Target, a DUF2237 domain-containing protein: MPTPKRSNAKNVLGSDLAVCSMEPMTGFYRDGCCNTGGQDVGLHVVCAEMTADFLEFSRARGNDLSTPMPMYEFPGLKPGDRWCLCAARWKEAYDAGMAPKVHLEATHISALEFASLEELQEFATESN

Starting nanobody, numbered sequentially along the chain: EVQLVESGGGLVQPGGSLTLSCAASGFTFSYYIMAWYRQAPGKKRELVAGINGGSRIKYMDSVKGRFTISRDNAKNSVYLQMNSLRAEDTAVYYCARIDRFRRLHPAEFASWGQGTLVTVSS

Computed backbone of the complex, before any changes:
Amino acid sequence: MPTPKRSNAKNVLGSDLAVCSMEPMTGFYRDGCCNTGGQDVGLHVVCAEMTADFLEFSRARGNDLSTPMPMYEFPGLKPGDRWCLCAARWKEAYDAGMAPKVHLEATHISALEFASLEELQEFATESN
Amino acid sequence: EVQLVESGGGLVQPGGSLTLSCAASGFTFSYYIMAWYRQAPGKKRELVAGINGGSRIKYMDSVKGRFTISRDNAKNSVYLQMNSLRAEDTAVYYCARIDRFRRLHPAEFASWGQGTLVTVSS
């Protein structure tokens, strides 16, 4: 039985948190949503669409997102995949001009600890 | 070059207190989760506490309520306040920069400090 999702989770727009991706299955709880909790020190809350440029940028900074790691339920990411990124690593990429696009409806409101709504909106995809 | 320099270890009596400090350089400190690990003789290195660049903190269960992790992003420093020390807390304490959080990937740990010894003994 999967663990129940956090009820009443909100996105950065103040509405209900949407699903980020079921394939690949993302989220700190591996339930497809960029939910978070007290054990998620990384704040894996930014639903981002991977690009080749971002994946290389991330690898160069010690955060290899391309290599599968099955023991951590991490499939390895390819361009086009959506994934719940660590908010600080999205912000690092934003500051370096390398940020991937984000899905605001699927981005948990706690992302605002690291990036302003305006910064996230600059990279928002259109309404899905 | 990433550098992490711990200080503040020493000999202390049970029930005593110590503050550990870690000065970091060579990277943009605020983007990274910082952590304290410890390793007692004959034991595996274990996470004691972790803190992100914002408000998120995690402690191992045995230190909750006794230890406090904090950071000062302006000084590129992370601290561990250790109170109510017990003999079981005796270990080398390491500062770490975490490159990838959640079930830490060993090949992706970028940097460890050299460690500072804490001995809790009568």

Every structure and binding outcome here comes from computation, and none has been measured.

Round 1. How should the binder variant with R100L and R102I rank against the starting design in predicted binding?

Prediction: Above it, so it becomes the template, the best design so far and the basis for further mutations. In the binder's CDR3 loop, R102 sits near the target's R30, where the two positive charges should repel. I102 instead lies against the target's M69 and Y72, which suit a hydrophobic side chain. L100 trades the arginine's hydrogen bond to the target's D64 backbone and its contact with F74 for contacts with N63 and M69. Relief of repulsion is a plausible benefit, but neither mutation is tested alone.

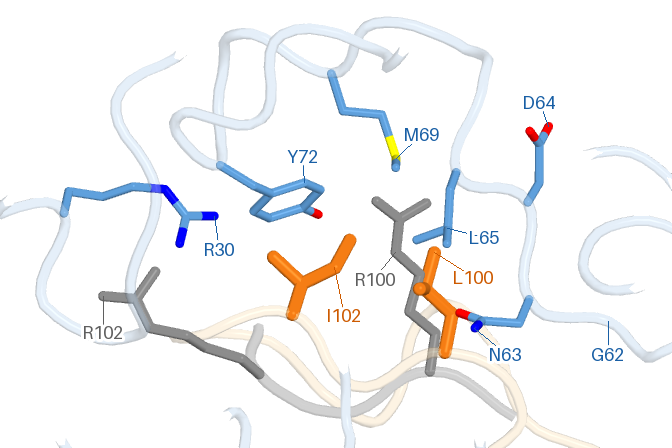
R100L and R102I near target R30, N63, D64, M69 and Y72, with old side chains gray, new ones orange and target residues blue. These views use one predicted model apiece and draw its polar contacts as dashes; the discussion ignores those that don't recur across predictions.

Round 2. True or false: I102N is expected to weaken binding.

Prediction: True, by a large margin, and the template stays. The variant cannot be placed reliably on the target, so its contacts are unknown. Polar asparagine is probably a poor substitute for isoleucine against the target's M69 and Y72.

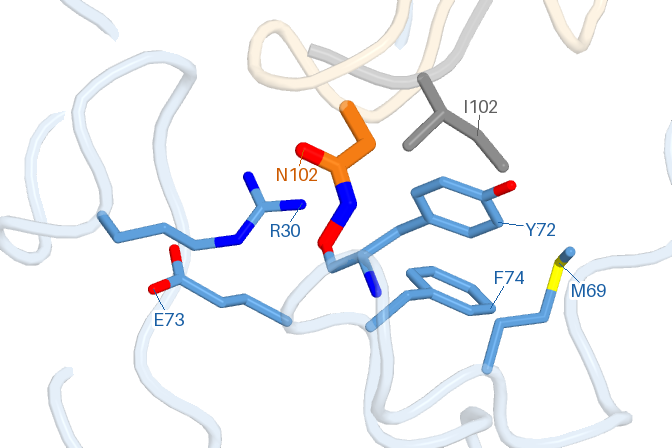
I102N with target M69, Y72 and F74.

Round 3. Do R56G, L100V and R103Q together hurt or help modelled binding?

Prediction: They hurt greatly and are dropped. In the template, R56 of CDR2 hydrogen-bonds to the target's T36 and the backbone of G37 and D40. Binder L100 meets the target's N63 and M69, and binder R103 forms a salt bridge with E73. Glycine cannot supply those side-chain bonds, valine is shorter, and glutamine has no charge. No dependable bound structure emerges, and the blame cannot be divided.

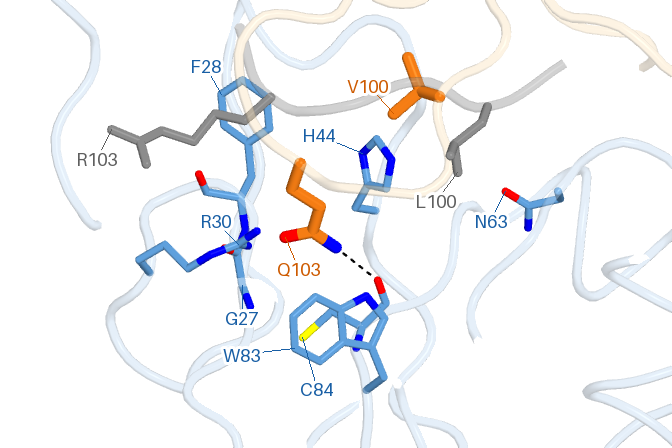
R103Q and L100V with target F28, R30, H44 and N63.

Round 4. Where should the variant with K58Y, L100R and H105F rank against the template in predicted binding?

Prediction: Above it, and all three mutations carry forward. The restored R100 regains its hydrogen bond to the target's D64 backbone. Binder position 105 moves from the target's Y72 to V41, a natural partner for phenylalanine. Y58 loses the lysine's hydrogen bond to target Q39 and only grazes V41. The gain belongs to the set, though it suggests that leucine at 100 was not essential in round 1.

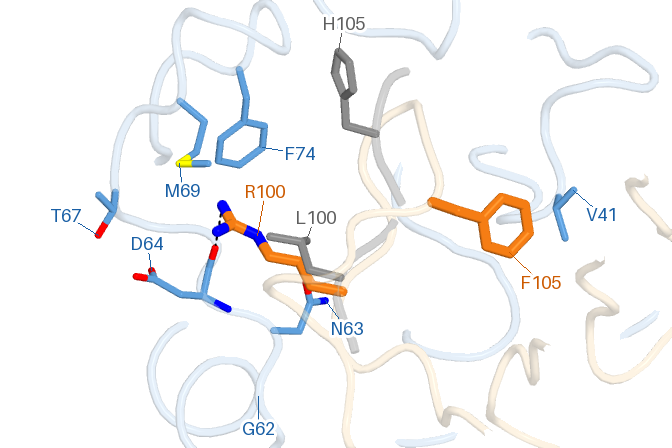
L100R and H105F with target V41, N63, D64 and M69.

Round 5. True or false: Y31R makes the nanobody a weaker predicted binder.

Prediction: True, much weaker, so Y31 stays. This CDR1 tyrosine rests on the target's helical residues K91, E92 and D95 and hydrogen-bonds to D95. Arginine gains a salt bridge with D95 and a backbone hydrogen bond to R89, but loses K91. The ring's fit along the helix may matter more than charge pairing.

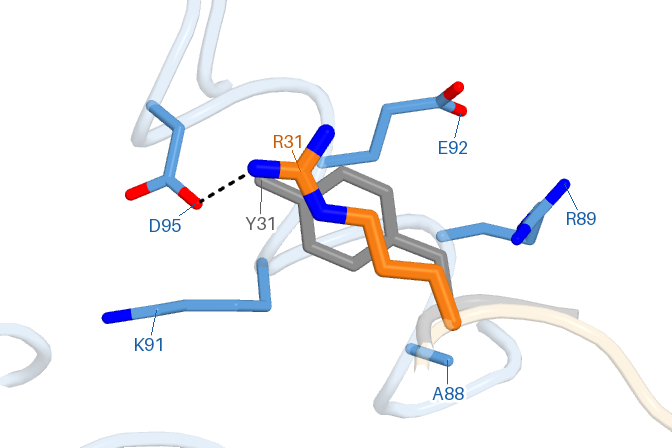
Y31R with target R89, K91, E92 and D95.

Round 6. Does P106D hurt or help computed binding?

Prediction: It helps, and D106 joins the template. Proline only brushes the target's Y72, whereas aspartate hydrogen-bonds to it. The binder's L104 also settles against Y72, while its E108 loses a hydrogen bond there. The benefit may come from the new bond, from freeing the loop of proline's constraint, or from both.

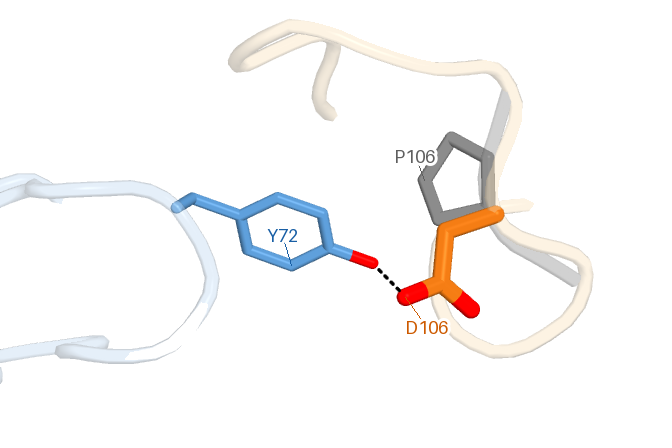
P106D with target Y72.

Round 7. How should the variant with F101D, I102Y and R103F rank in predicted binding?

Prediction: Below the template, which stays. D101 gives up the ring's packing against the target's V41, G42 and H44 and forms a salt bridge with R89. Y102 leaves the target's M69, Y72 and F74 for R30, H44 and W83. F103 takes over the vacated patch, without the arginine's salt bridge to E73. The rearranged CDR3 apparently recovers less than it loses.

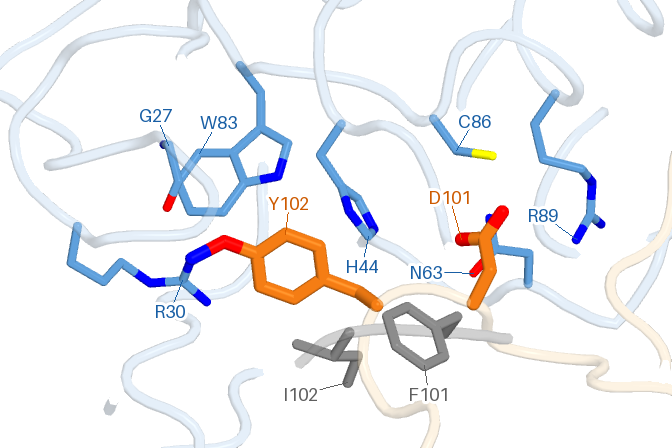
I102Y and F101D with target R30, H44, W83, C86 and R89.

Round 8. True or false: R103F alone is expected to weaken binding.

Prediction: True, and R103 is retained. Phenylalanine still contacts the target's R30 and Y72, but loses the salt bridge to E73 and the hydrogen bond to the F28 backbone. The binder's neighboring I102 also loses its hold on H44 and M69. These interactions seem to outweigh the cost of having arginine near the target's positive R30.

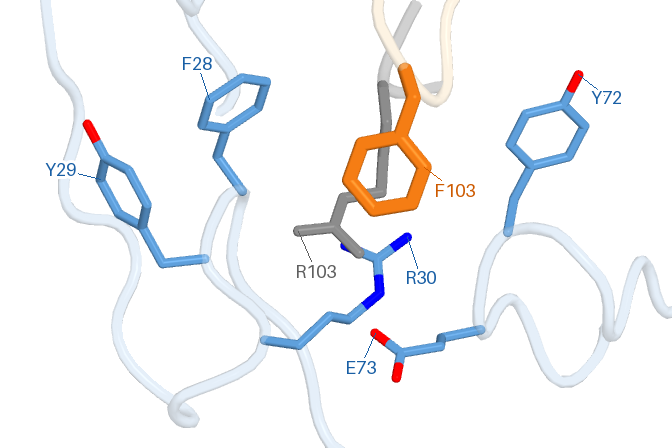
R103F with target F28, R30, Y72 and E73.

Round 9. Do N52M and F101N hurt or help modelled binding?

Prediction: They hurt badly, and neither is kept. M52 reaches the target's A88 and F114 but lacks the asparagine's hydrogen bond to the V41 backbone. N101 keeps a backbone bond to target H44 and adds contacts with N63 and C86, yet loses the aromatic packing across V41, G42 and H44. Both mutations loosen contact with the same target loop, which may explain the drop.

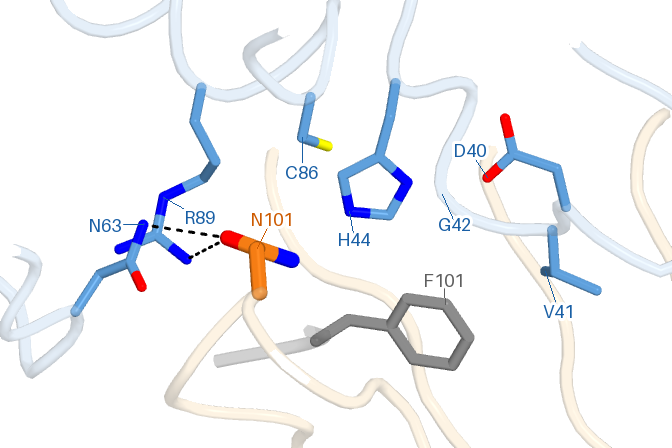
F101N with target V41, G42, H44, N63 and C86.

Round 10. Where should the variant with G53S, R103F and F105Y rank in predicted binding?

Prediction: Far below the template, so it is set aside. F103 again forfeits the salt bridge to target E73, and the binder's F101 and I102 lose their backbone bonds to target H44. S53 skims the target's F114 and Y105 meets V41, as their predecessors do. The fall exceeds that of R103F alone, suggesting an added cost from the other mutations that their own contacts do not explain.

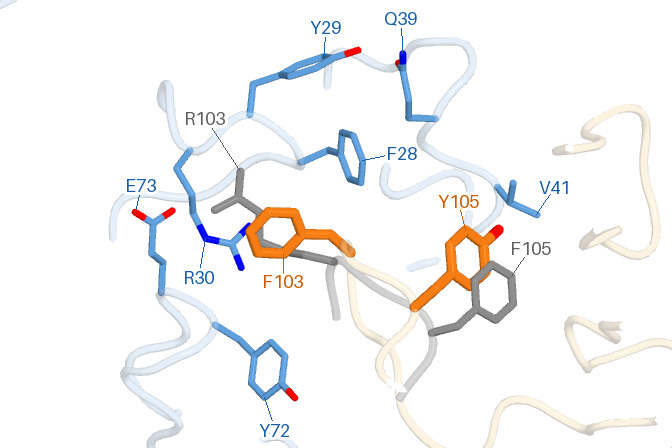
R103F and F105Y with target F28, V41, Y72 and E73.

Round 11. True or false: N52L with G53Y weakens predicted binding.

Prediction: True, and the template is unchanged. Where glycine hardly reaches the target, Y53 contacts L43, E113 and F114 and hydrogen-bonds to E113. However, the binder's S55 loses its own bond to E113. L52 adds packing but cannot reproduce the asparagine's bond to the target's V41 backbone. Extra bulk apparently fails to compensate.

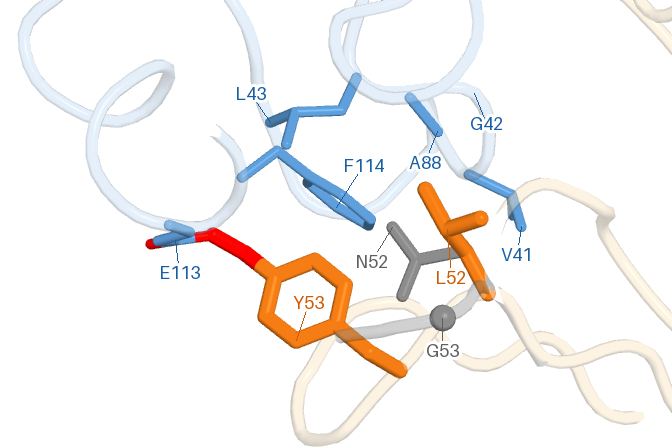
N52L and G53Y with target V41, L43, E113 and F114.

Round 12. Do S55N and R103G hurt or help computed binding?

Prediction: They hurt and are discarded. N55 loses the serine's hydrogen bond to target E113, and G103 loses the links to target F28 and E73, leaving only faint contacts. The binder's R56 turns to pair with E113, abandoning its bonds to T36, G37 and D40. Either binder loop could account for the decline.

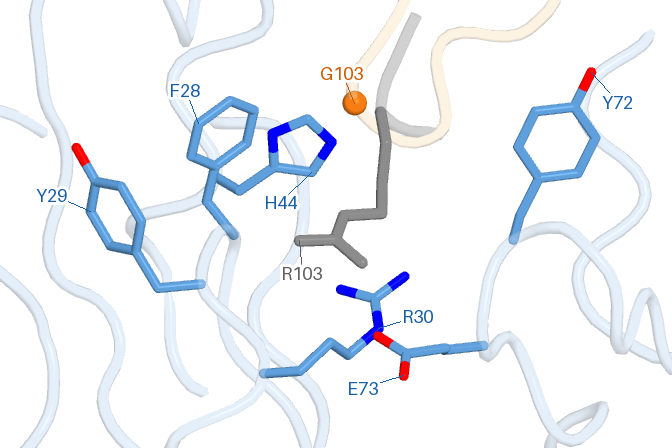
R103G with target F28, R30, H44 and E73.

Round 13. How should the variant with G53S and R100E rank in predicted binding?

Prediction: Far below the template, which stands. Position 53 remains marginal to the target's F114. E100 loses the arginine's bond to the target's D64 backbone and only skirts that loop, perhaps repelled by the acidic D64. Binder residues 101 to 103 also lose contacts, although a contribution from G53S cannot be excluded.

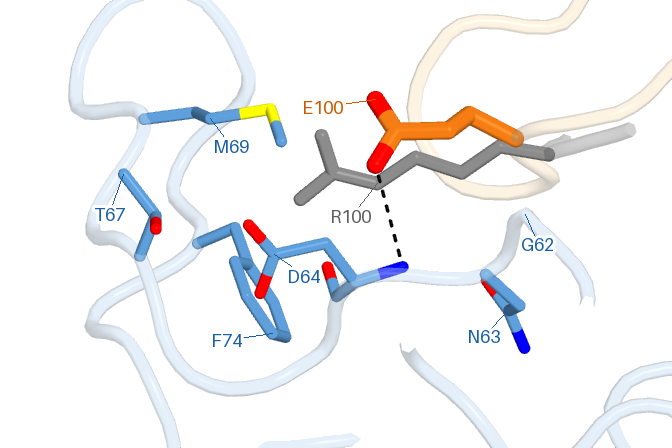
R100E with target G62, N63, D64 and M69.

Round 14. True or false: R100S, I102F and F105Y together are expected to weaken binding.

Prediction: True, severely, and none carries forward. S100 hydrogen-bonds to target N63 in place of D64. F102 keeps the target's M69, Y72 and F74 but loses the backbone bond to H44. Y105 has no stable partner, and both it and the binder's F101 come away from target V41. The damage appears to be spread along CDR3.

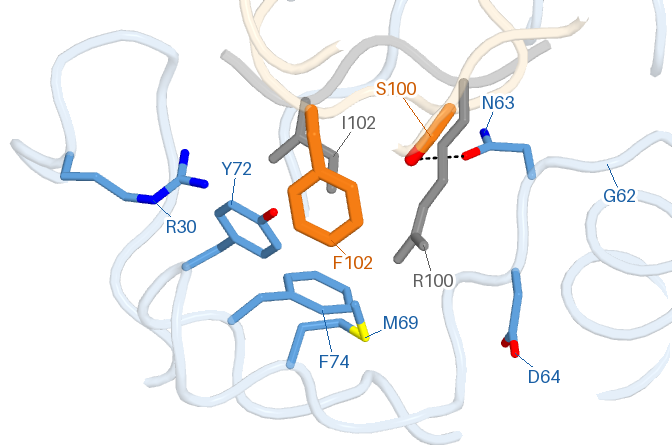
I102F and R100S with target N63, D64, M69, Y72 and F74.

Round 15. Do G54P, L104F and D106T hurt or help modelled binding?

Prediction: They hurt, so the template remains. P54 loses the glycine's faint contact with target E113 and F114. F104 meets target Y72 as leucine does, but T106 lacks the aspartate's hydrogen bond to it. The binder's R56 also loses its bonds to T36 and G37, possibly because proline reshapes CDR2.

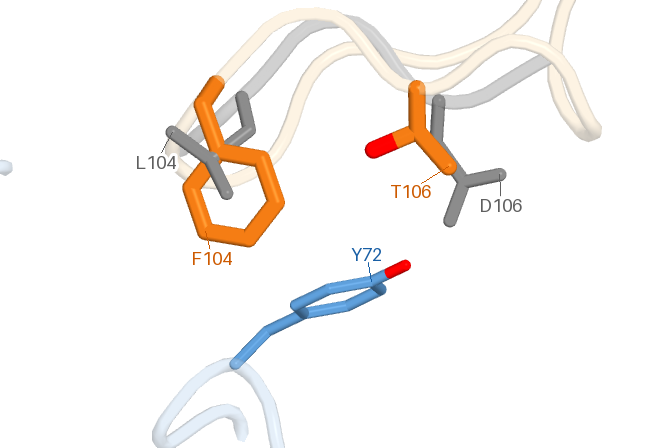
L104F and D106T with target Y72.

The best design overall is the template from round 6, which differs from the start by K58Y, R102I, H105F and P106D. It is predicted to bind far better than the start, with a confidently modelled interface.

Final sequence: EVQLVESGGGLVQPGGSLTLSCAASGFTFSYYIMAWYRQAPGKKRELVAGINGGSRIYYMDSVKGRFTISRDNAKNSVYLQMNSLRAEDTAVYYCARIDRFIRLFDAEFASWGQGTLVTVSS

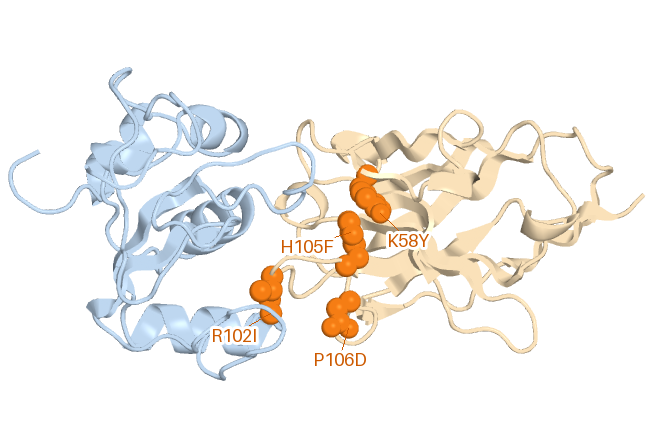
The final complex, with the target pale blue, the binder pale orange and the side chains that differ from the start as orange spheres.

The predictions favor a binder whose CDR3 combines hydrophobic packing with specific polar bonds. Aromatic F101 and F105 cover the target's V41, and hydrophobic I102 lies on M69, Y72 and F74. Binder R103 pairs with target E73, and binder D106 hydrogen-bonds to Y72. Arginine at 100 reaches the target's D64 backbone, although leucine there also appears in an improved variant.

Outside CDR3, they favor tyrosine at binder position 31 against the target's helix. They also favor keeping the polar N52, S55 and R56, which bond respectively to the target's V41 backbone, E113 and the loop from T36 to D40. The evidence is most direct at binder positions 31, 102, 103 and 106, where single mutations are compared.

The predictions argue against arginine at 31, asparagine at 102 and phenylalanine at 103. Less directly, they disfavor a small polar or acidic residue at 101, glutamate at 100, and hydrophobic bulk in CDR2 that costs existing hydrogen bonds.